Mutating a minibinder against a bacterial cupin domain-containing protein

The target, a bacterial cupin domain-containing protein or one domain of it: MAKVDERMSTLLKAVFQNWPNPLKEKKSAKITMEQGKILNFLGEGDPTHFTVLASTDKLTVGISKLIPGARYFSSIHKNSDEFYYLLSGTLTVLINDVDSSDVNEGESFLIAAGDKHEVFNFTDKMCVVLFCIAPEL

The starting design, a minibinder of 66 residues: QEIYTLEIPSKIGDGDTWTVDVYDADTGETSTKIYTYTDAGKTLTLEISRPDSDEITTITRKLKKN

Here is the predicted structure of the unmutated complex.
């Protein structure tokens, strides 16, 4: 695993451990984008915008945006599956440095725990993705 | 270690430029990344600069039409 992967995993854990989340109380609620927690990761890749909508011990769900041409760091979640649903644009997902898939608007992609994944927006349109990580990181 | 508020423009396309300052918490260094879109939005030019250097790194990426 590259040092970039370890750094990002550490940042995600710190963010979710230290950031107030109204759904940590596990009360059923409507959640708007304005209520979401905005996270920005700045590292070796292109900046990525995340809005975390819900985070409990069983799952984290949010919306990410990748600008046209964006690349961002690779990651491995040892104990959590990750799921994408494409709200707009096309996301390219690279699994274990060998398996590449294009995920188009209205399609989804499952990343099993333990798989290395790297994502790209190779297109000229903004890419908007719903992401879910379960259990929490 | 770095959590910053980042504003992403609602629209990005041909002729647009987006500038973001990046801070590396491990080194304490900053850099500026400038994203410029040309050729009807099909070309992204990324320029990376640092305040203590005259050197600019330029990366060009060709984008697929979606």
């Amino acid at each position: 695993m590259a040092k970039v992967d370890e750094r990002m995993s550490t940042l995600l854990k710190a963010v979710f451990q230290n950031w107030p989340n109204p759904l940590k109380e596990k009360k059923s609620a409507k959640i708007t984008m304005e209520q979401g927690k905005i996270l920005n990761f700045l590292g070796e890749g292109d900046p990525t915008h995340f809005t975390v909508l819900a985070s409990t011990d069983k799952l984290t769900v949010g919306i990410s945006k990748l600008i046209p041409g964006a690349r961002y760091f690779s990651s491995i979640h040892k104990n959590s599956d990750e799921f994408y649903y494409l709200l707009s644009g096309t996301l390219t997902v690279l699994i274990n440095d060998v398996d590449s898939s294009d995920v188009n608007e209205g399609e989804s992609f499952l990343i099993a725990a333990g798989d290395k994944h790297e994502v790209f927006n190779f297109t000229d349109k903004m890419c908007v993705v719903l992401f879910c990580i379960a259990p929490e990181l | 270690q770095e959590i910053y508020t980042l504003e992403i423009p609602s629209k990005i396309g041909d002729g647009d430029t987006w500038t973001v300052d990046v801070y590396d918490a491990d080194t304490g260094e900053t850099s500026t990344k400038i994203y410029t879109y040309t050729d009807a939005g099909k070309t992204l030019t990324l320029e990376i600069s640092r305040p203590d250097s005259d050197e600019i790194t330029t990366i060009t990426r060709k984008l697929k039409k979606n």

Our site is built largely from three stretches of the target. One runs from Asn40 to His49 and includes the acidic Asp46 beside Pro47. Another, Ile67 to Arg71, offers a mostly nonpolar surface, and the third runs from Phe122 to Met126. The starting binder lays Trp18, Tyr35 and Tyr37 across target Pro47, Ile67 and Pro68, pairs its Arg61 with target Asp46, and runs its tail along the third stretch.

Every structure and binding outcome here is computed, not measured. Each trial mutates the best design so far, the incumbent, and is compared with it. Mutations are always in the binder.

Trial 1. Lys64→Gln gives a poorer predicted binder. In the incumbent, this tail residue forms backbone-to-backbone hydrogen bonds with target Phe122 and Asp124, whereas the variant cannot be placed reliably on the target. Glutamine has the same backbone groups, so those bonds do not explain the result. The lost positive charge may matter near an acidic residue. We keep the lysine.

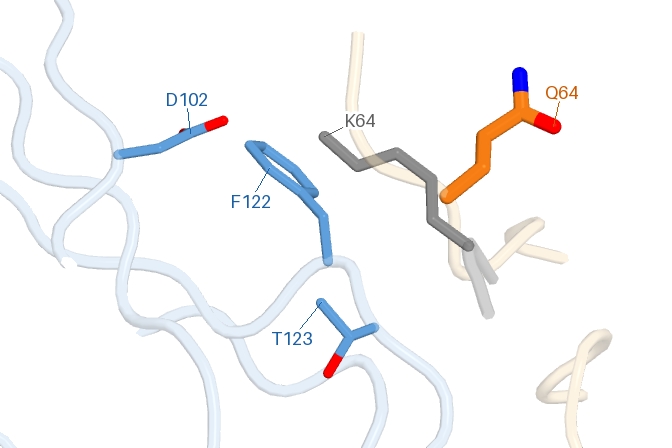
Lys64→Gln overlaid on the incumbent's pose near target Asp102, Phe122 and Thr123, with the old side chain gray, the new one orange and target residues blue. Each close-up shows one of several predicted models, with close polar atoms joined by dashes; the text goes by what most predictions agree on, which may be fewer bonds.

Trial 2. With Ile3→Thr, we get a far poorer predicted binder. Ile3, in the binder's first strand, rests against target Val15, and the variant has no dependable binding position. Threonine keeps the branched shape but is smaller and more polar, so it may weaken a hydrophobic contact or the packing of the strand itself. The starting design stays.

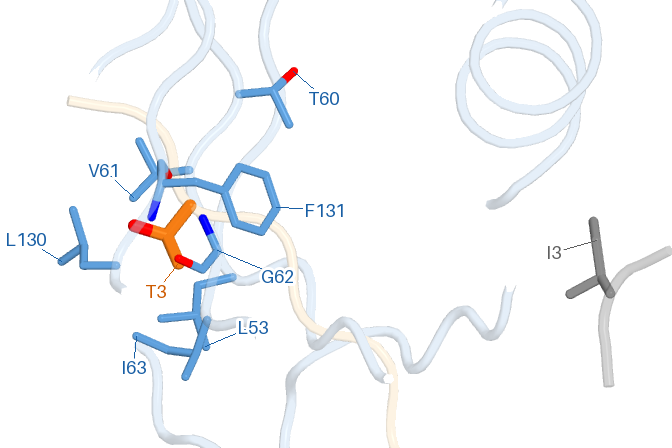
Ile3→Thr superimposed on the incumbent's pose, with target residues including Leu53, Val61 and Ile63.

Trial 3. Gln1→Asn makes the design a poorer predicted binder. The binder's first residue has no lasting contact with the target, and the mutation only shortens its amide side chain by one carbon. Even so, the variant's placement becomes uncertain. The contacts offer no explanation, and Gln1 remains.

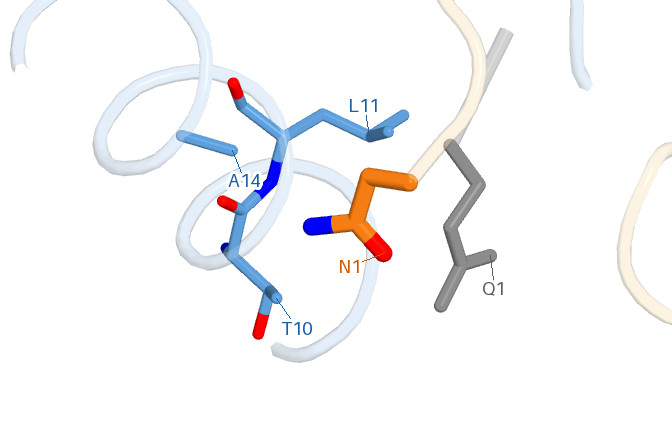
Gln1→Asn overlaid on the incumbent's pose, with target Thr10, Leu11 and Ala14.

Trial 4. Together, Glu2→Asp and Ile12→Leu yield a better predicted binder. In the first strand, Glu2 only grazes target Leu42, and the shorter aspartate makes no consistent contact. The loop residue Ile12 lies against target Ile67, Pro68 and Met126; leucine, equally nonpolar but differently branched, keeps Ile67 and Pro68. Binder Ile3 also leaves target Val15. These losses do not account for the gain, and we cannot credit either mutation alone. Both enter the new incumbent.

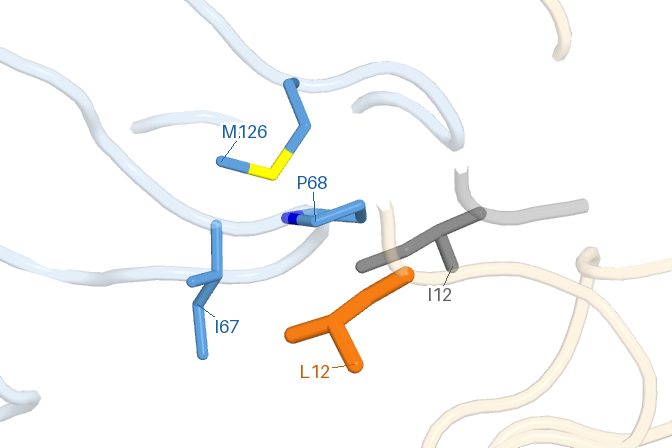
Ile12→Leu beside target Ile67, Pro68 and Met126.

Trial 5. Ile8→Met produces a better predicted binder. From its loop, the incumbent's Ile8 contacts target Thr48 and His49. Methionine retains both and also reaches target Ile67 and Met126. Its longer, flexible, unbranched side chain probably suits the space between these stretches of the target, covering more nonpolar surface. We carry Met8 forward.

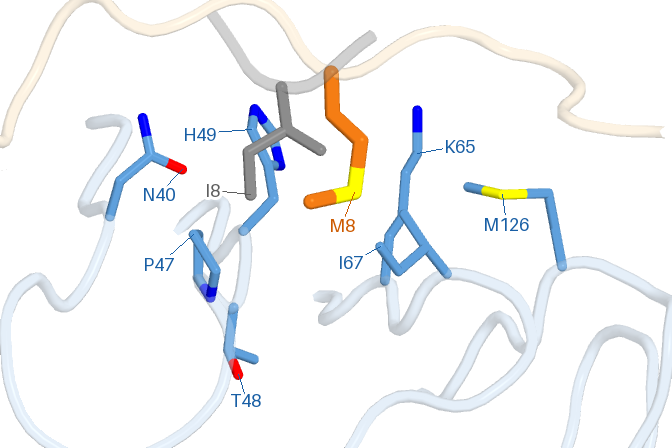
Ile8→Met among target residues including Thr48, His49, Ile67 and Met126.

Trial 6. The Tyr35→Asn variant is a much poorer predicted binder. Tyr35, in the third strand, hydrogen-bonds to target Asp46 while lying against Asp46, Pro47 and Ile67. With asparagine, no convincing arrangement of the complex emerges. Asparagine can form hydrogen bonds, but it probably lacks the reach, and it has no ring to cover the nonpolar patch. We retain the tyrosine.

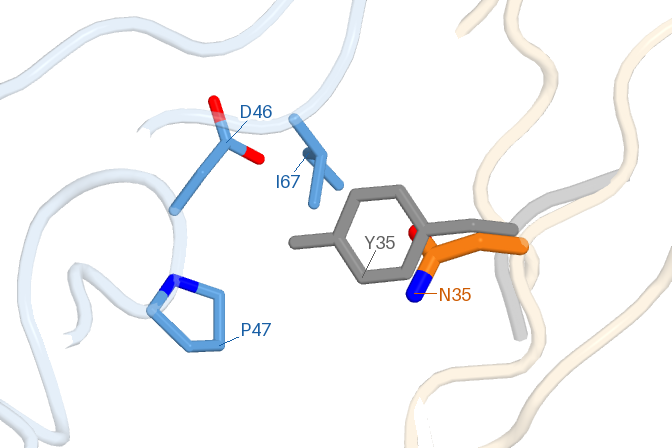
Tyr35→Asn laid over the incumbent's pose, with target Asp46, Pro47 and Ile67.

Trial 7. Combining Asp26→Glu with Lys64→Pro leaves us with a far poorer predicted binder. The loop residue Asp26 only brushes target Lys3 and Arg7, while binder Lys64 bonds to the backbone of target Phe122 and Asp124. The variant's position is unresolved. Proline lacks a backbone amide hydrogen and restricts the chain's shape, so it is the natural suspect, although its effect is not isolated. Neither mutation is kept.

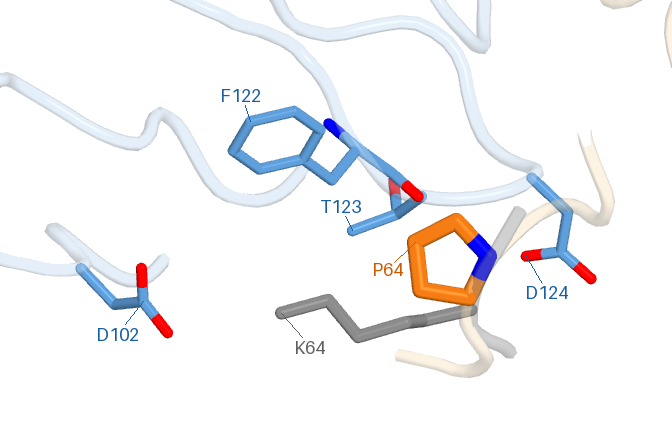
Lys64→Pro overlaid on the incumbent's pose, with target Asp102, Phe122, Thr123 and Asp124.

Trial 8. Met8→Ile and Tyr23→Glu make a much poorer predicted binder. Met8 spans target Thr48, His49, Ile67 and Met126, and binder Tyr23, in the second strand, lightly touches target Leu42. The variant cannot be positioned with confidence. Returning to isoleucine undoes the favorable mutation of trial 5, while exchanging an aromatic ring for a charge near a leucine may add its own cost. We cannot divide the loss between them, and both are dropped.

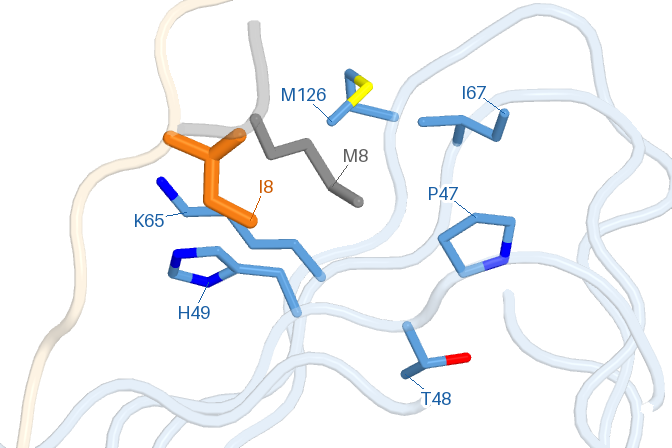
Met8→Ile superimposed on the incumbent's pose, with target residues including Thr48, His49, Ile67 and Met126.

Trial 9. After Arg61→Glu and Lys65→Asp, the design is a poorer predicted binder. Arg61, in the fifth strand, forms a salt bridge with target Asp46 and a hydrogen bond to the backbone of target Gly69; glutamate holds no stable contact there. Binder Lys65 just reaches target Asp124, and aspartate puts a negative charge beside that acid. The binder also shifts on the target. Both charge reversals appear mismatched to the target's aspartates, and either could contribute. The incumbent stands.

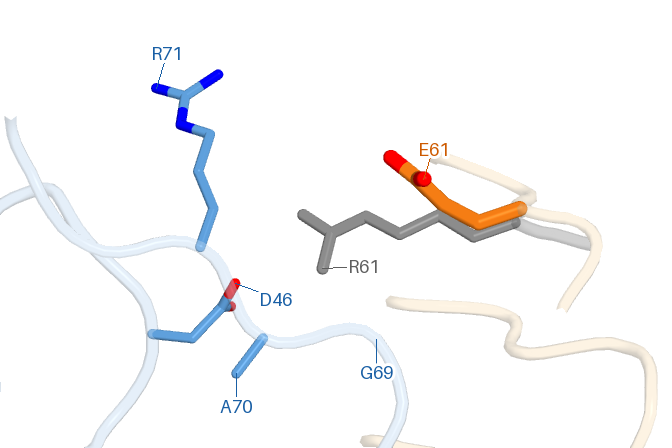
Arg61→Glu near target Asp46, Gly69, Ala70 and Arg71.

Trial 10. Gly41→Ala paired with Asn66→Leu results in a far poorer predicted binder. Binder Gly41 sits in a loop, in marginal contact with target Asp124. Binder Asn66 hydrogen-bonds to target Thr90, rests against Thr123 and Lys125, and bonds through its backbone to Asp124. The variant has no trustworthy placement. Leucine's side chain cannot hydrogen-bond, and alanine could strain a loop that relies on glycine's flexibility. Either is plausible, and we keep neither mutation.

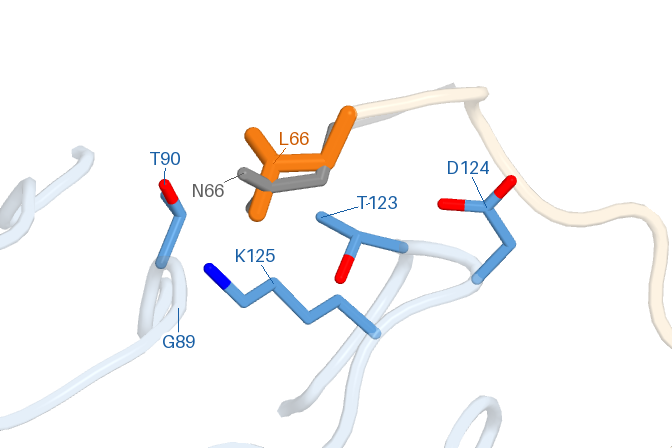
Asn66→Leu beside target Gly89, Thr90, Thr123, Asp124 and Lys125.

Trial 11. Ile3→Thr with Lys64→Pro is a much poorer predicted binder. In this incumbent, Ile3 leans on target Leu42, and binder Lys64 still pairs with the backbone of target Phe122 and Asp124. How the variant would sit is unclear. The threonine was unfavorable alone in the starting design, and proline could disrupt the tail's pairing, so both ends of the chain may suffer. Both mutations are discarded.

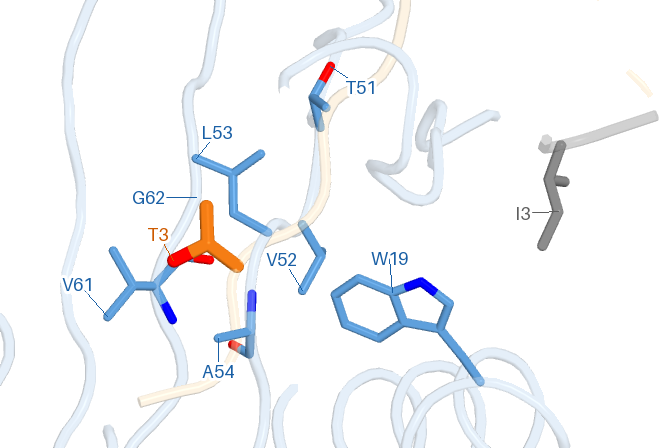
Ile3→Thr laid over the incumbent's pose, with target residues including Trp19, Val52 and Leu53.

Trial 12. Leu6→Phe gives about as good a predicted binder as the incumbent. The loop residue Leu6 lies against target Asn40 and hydrogen-bonds to it through the binder's backbone. Phenylalanine loses that bond but spreads across target Asn40, Leu42, Pro47 and His49. The added packing may merely offset the lost bond or the cost of fitting a ring, so touching more of the target need not help. Leu6 stays.

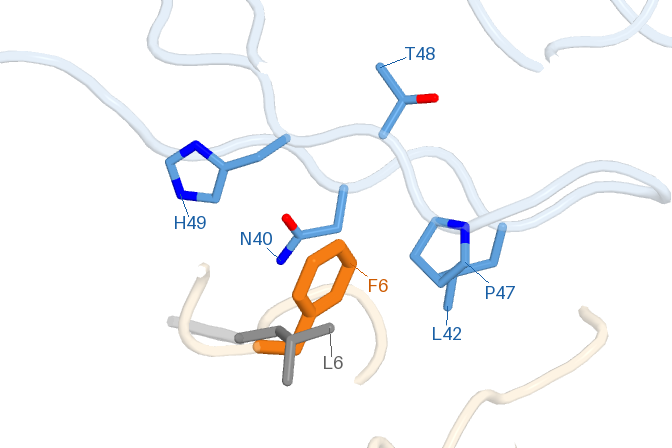
Leu6→Phe among target Asn40, Leu42, Pro47, Thr48 and His49.

Trial 13. With Leu6→Thr, the design becomes a far better predicted binder. Threonine gives up leucine's packing and backbone bond, and only skims target Asn40. The gains appear nearby: binder Asp2 now forms backbone-to-backbone hydrogen bonds with target Leu42 and Gly43, and binder Tyr4 settles against target Phe41. A reasonable inference is that a small residue comfortable in an extended chain lets the first strand align with the target's strand, as the bulkier leucine and phenylalanine do not. Thr6 joins the incumbent.

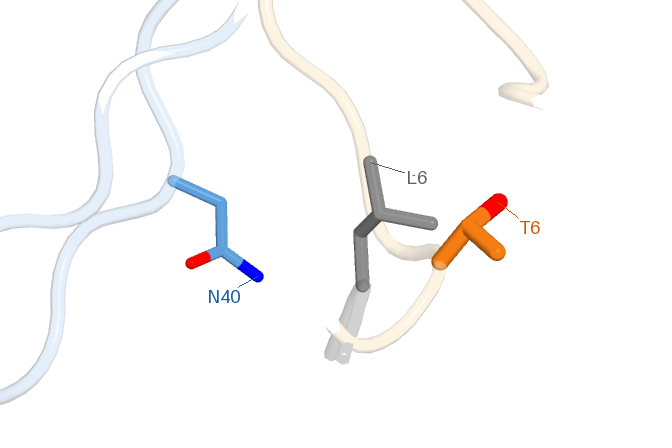
Leu6→Thr next to target Asn40.

Trial 14. Gln1→Ile plus Val22→Glu gives a poorer predicted binder. Isoleucine preserves the first residue's contact with target Phe41, and glutamate, in the second strand, still meets target Leu42 as valine does. However, binder Asp2 loses its backbone bond to target Gly43, and binder Lys33 comes away from Leu42. A carboxylate against leucine may unsettle this region, though the isoleucine, directly beside Asp2, could also be responsible. Neither is adopted.

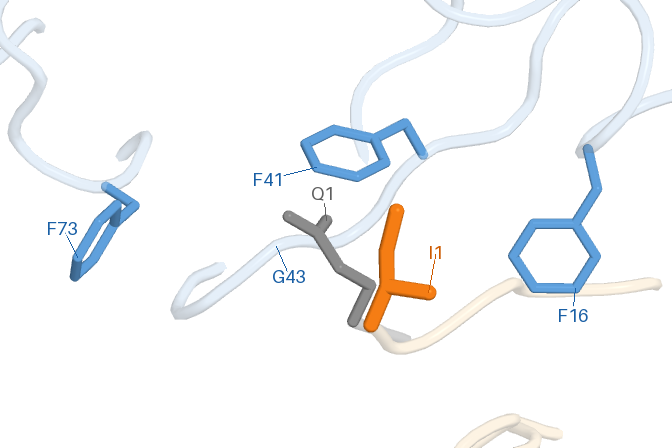
Gln1→Ile with target Phe16, Phe41, Gly43 and Phe73.

Trial 15. Leu44→Phe turns the design into a much poorer predicted binder. Leu44, in the fourth strand, sits against target Gly69, and the variant finds no reliable fit. Contact with glycine means close contact with the target's backbone, which probably leaves little room for a larger, rigid ring. We keep the leucine.

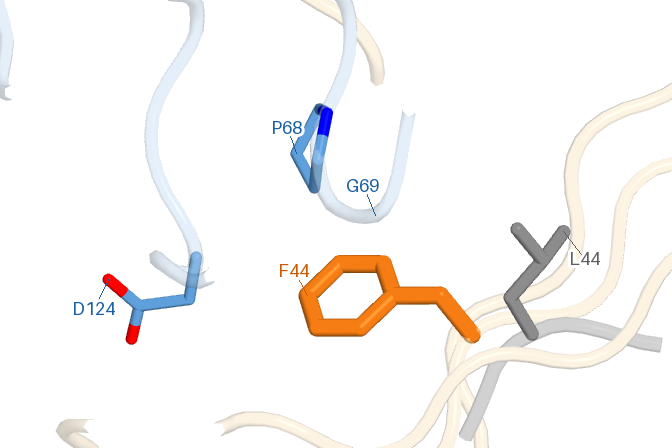
Leu44→Phe near target Pro68, Gly69 and Asp124.

Trial 16. From Leu63→His we get a far poorer predicted binder. Leu63, in the fifth strand, nestles among target Pro68, Gly69, Thr123 and Asp124, bridging two loops. With histidine, the binding arrangement is uncertain. A flat, polar ring probably fills this niche less well than a branched hydrocarbon and could disturb the neighboring tail. The incumbent is unchanged.

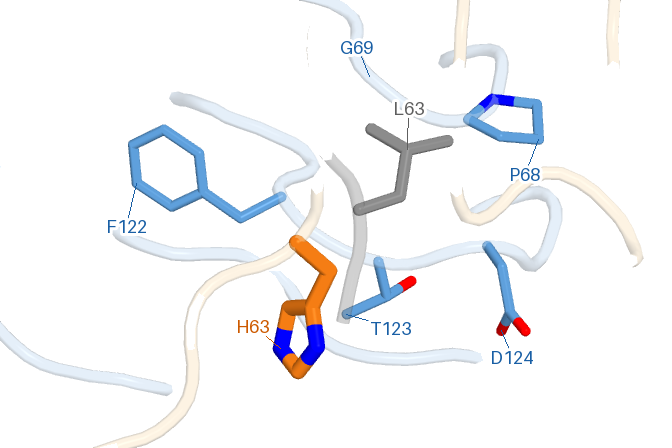
Leu63→His overlaid on the incumbent's pose, with target Pro68, Gly69, Phe122, Thr123 and Asp124.

Trial 17. Gly28→Ile makes neither a clearly better nor a clearly poorer predicted binder. Gly28, in the third strand, has no persistent target contact, while isoleucine reaches target Val4 and Ser9. Binder Ile3, Glu29 and Pro51 also gain contacts with target Phe16, Met1 and Ala2, respectively. All of these partners lie near the target's amino terminus, where extra packing seems to bring little net benefit. Gly28 remains.

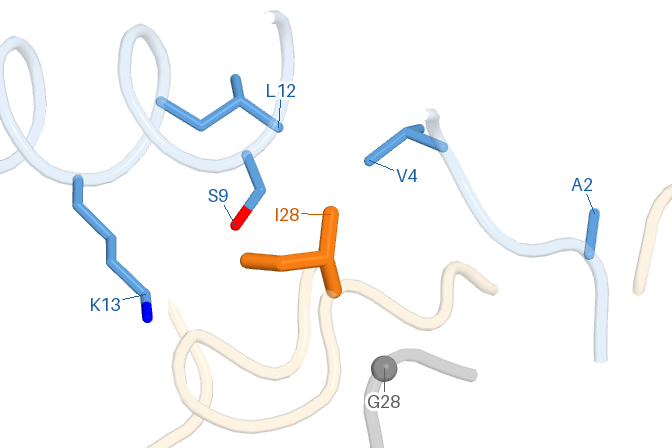
Gly28→Ile with target Ala2, Val4, Ser9, Leu12 and Lys13.

The best design overall comes from trial 13 and carries Glu2→Asp, Leu6→Thr, Ile8→Met and Ile12→Leu. It is a far better predicted binder than the start, and its interface is modelled with confidence.

Its sequence: QDIYTTEMPSKLGDGDTWTVDVYDADTGETSTKIYTYTDAGKTLTLEISRPDSDEITTITRKLKKN

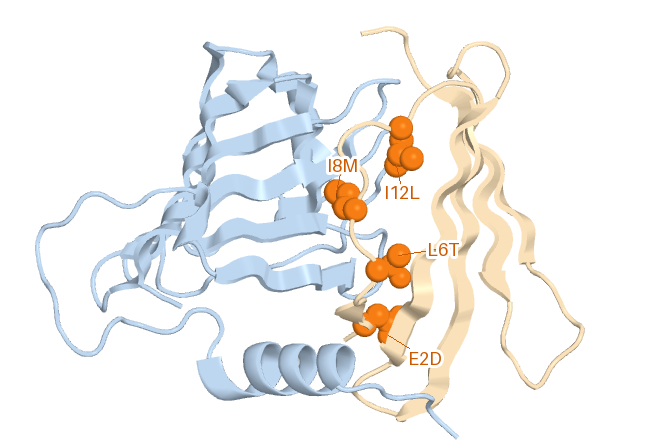
The whole final complex, with the target pale blue, the binder pale orange and side chains that differ from the start as orange spheres.

So what does this target want? The predictions favor backbone pairing at both ends of the binder: Asp2 and Tyr4 along target Asn40 to Gly43, and Lys64 against target Phe122 and Asp124. They prefer threonine at binder position 6, apparently because it allows the first pairing, and lysine over glutamine at 64.

Between those ends, they favor fitted nonpolar side chains over target Pro47, Ile67, Pro68 and Gly69. In the binder, that means flexible methionine at 8, leucines at 44 and 63, and tyrosine at 35, which also joins Arg61 in engaging target Asp46. Binder Trp18, Val20 and Tyr37 share this surface, although no trial tests them.

The predictions argue against threonine at binder position 3, a short polar side chain at 35, a bulky ring at 44 and a polar ring at 63. Less certainly, since these mutations come in pairs, they discourage acidic residues at 22, 23, 61 and 65, proline at 64 and leucine at 66. Extra contact alone brings no clear predicted gain; shape, charge and backbone alignment appear to matter more.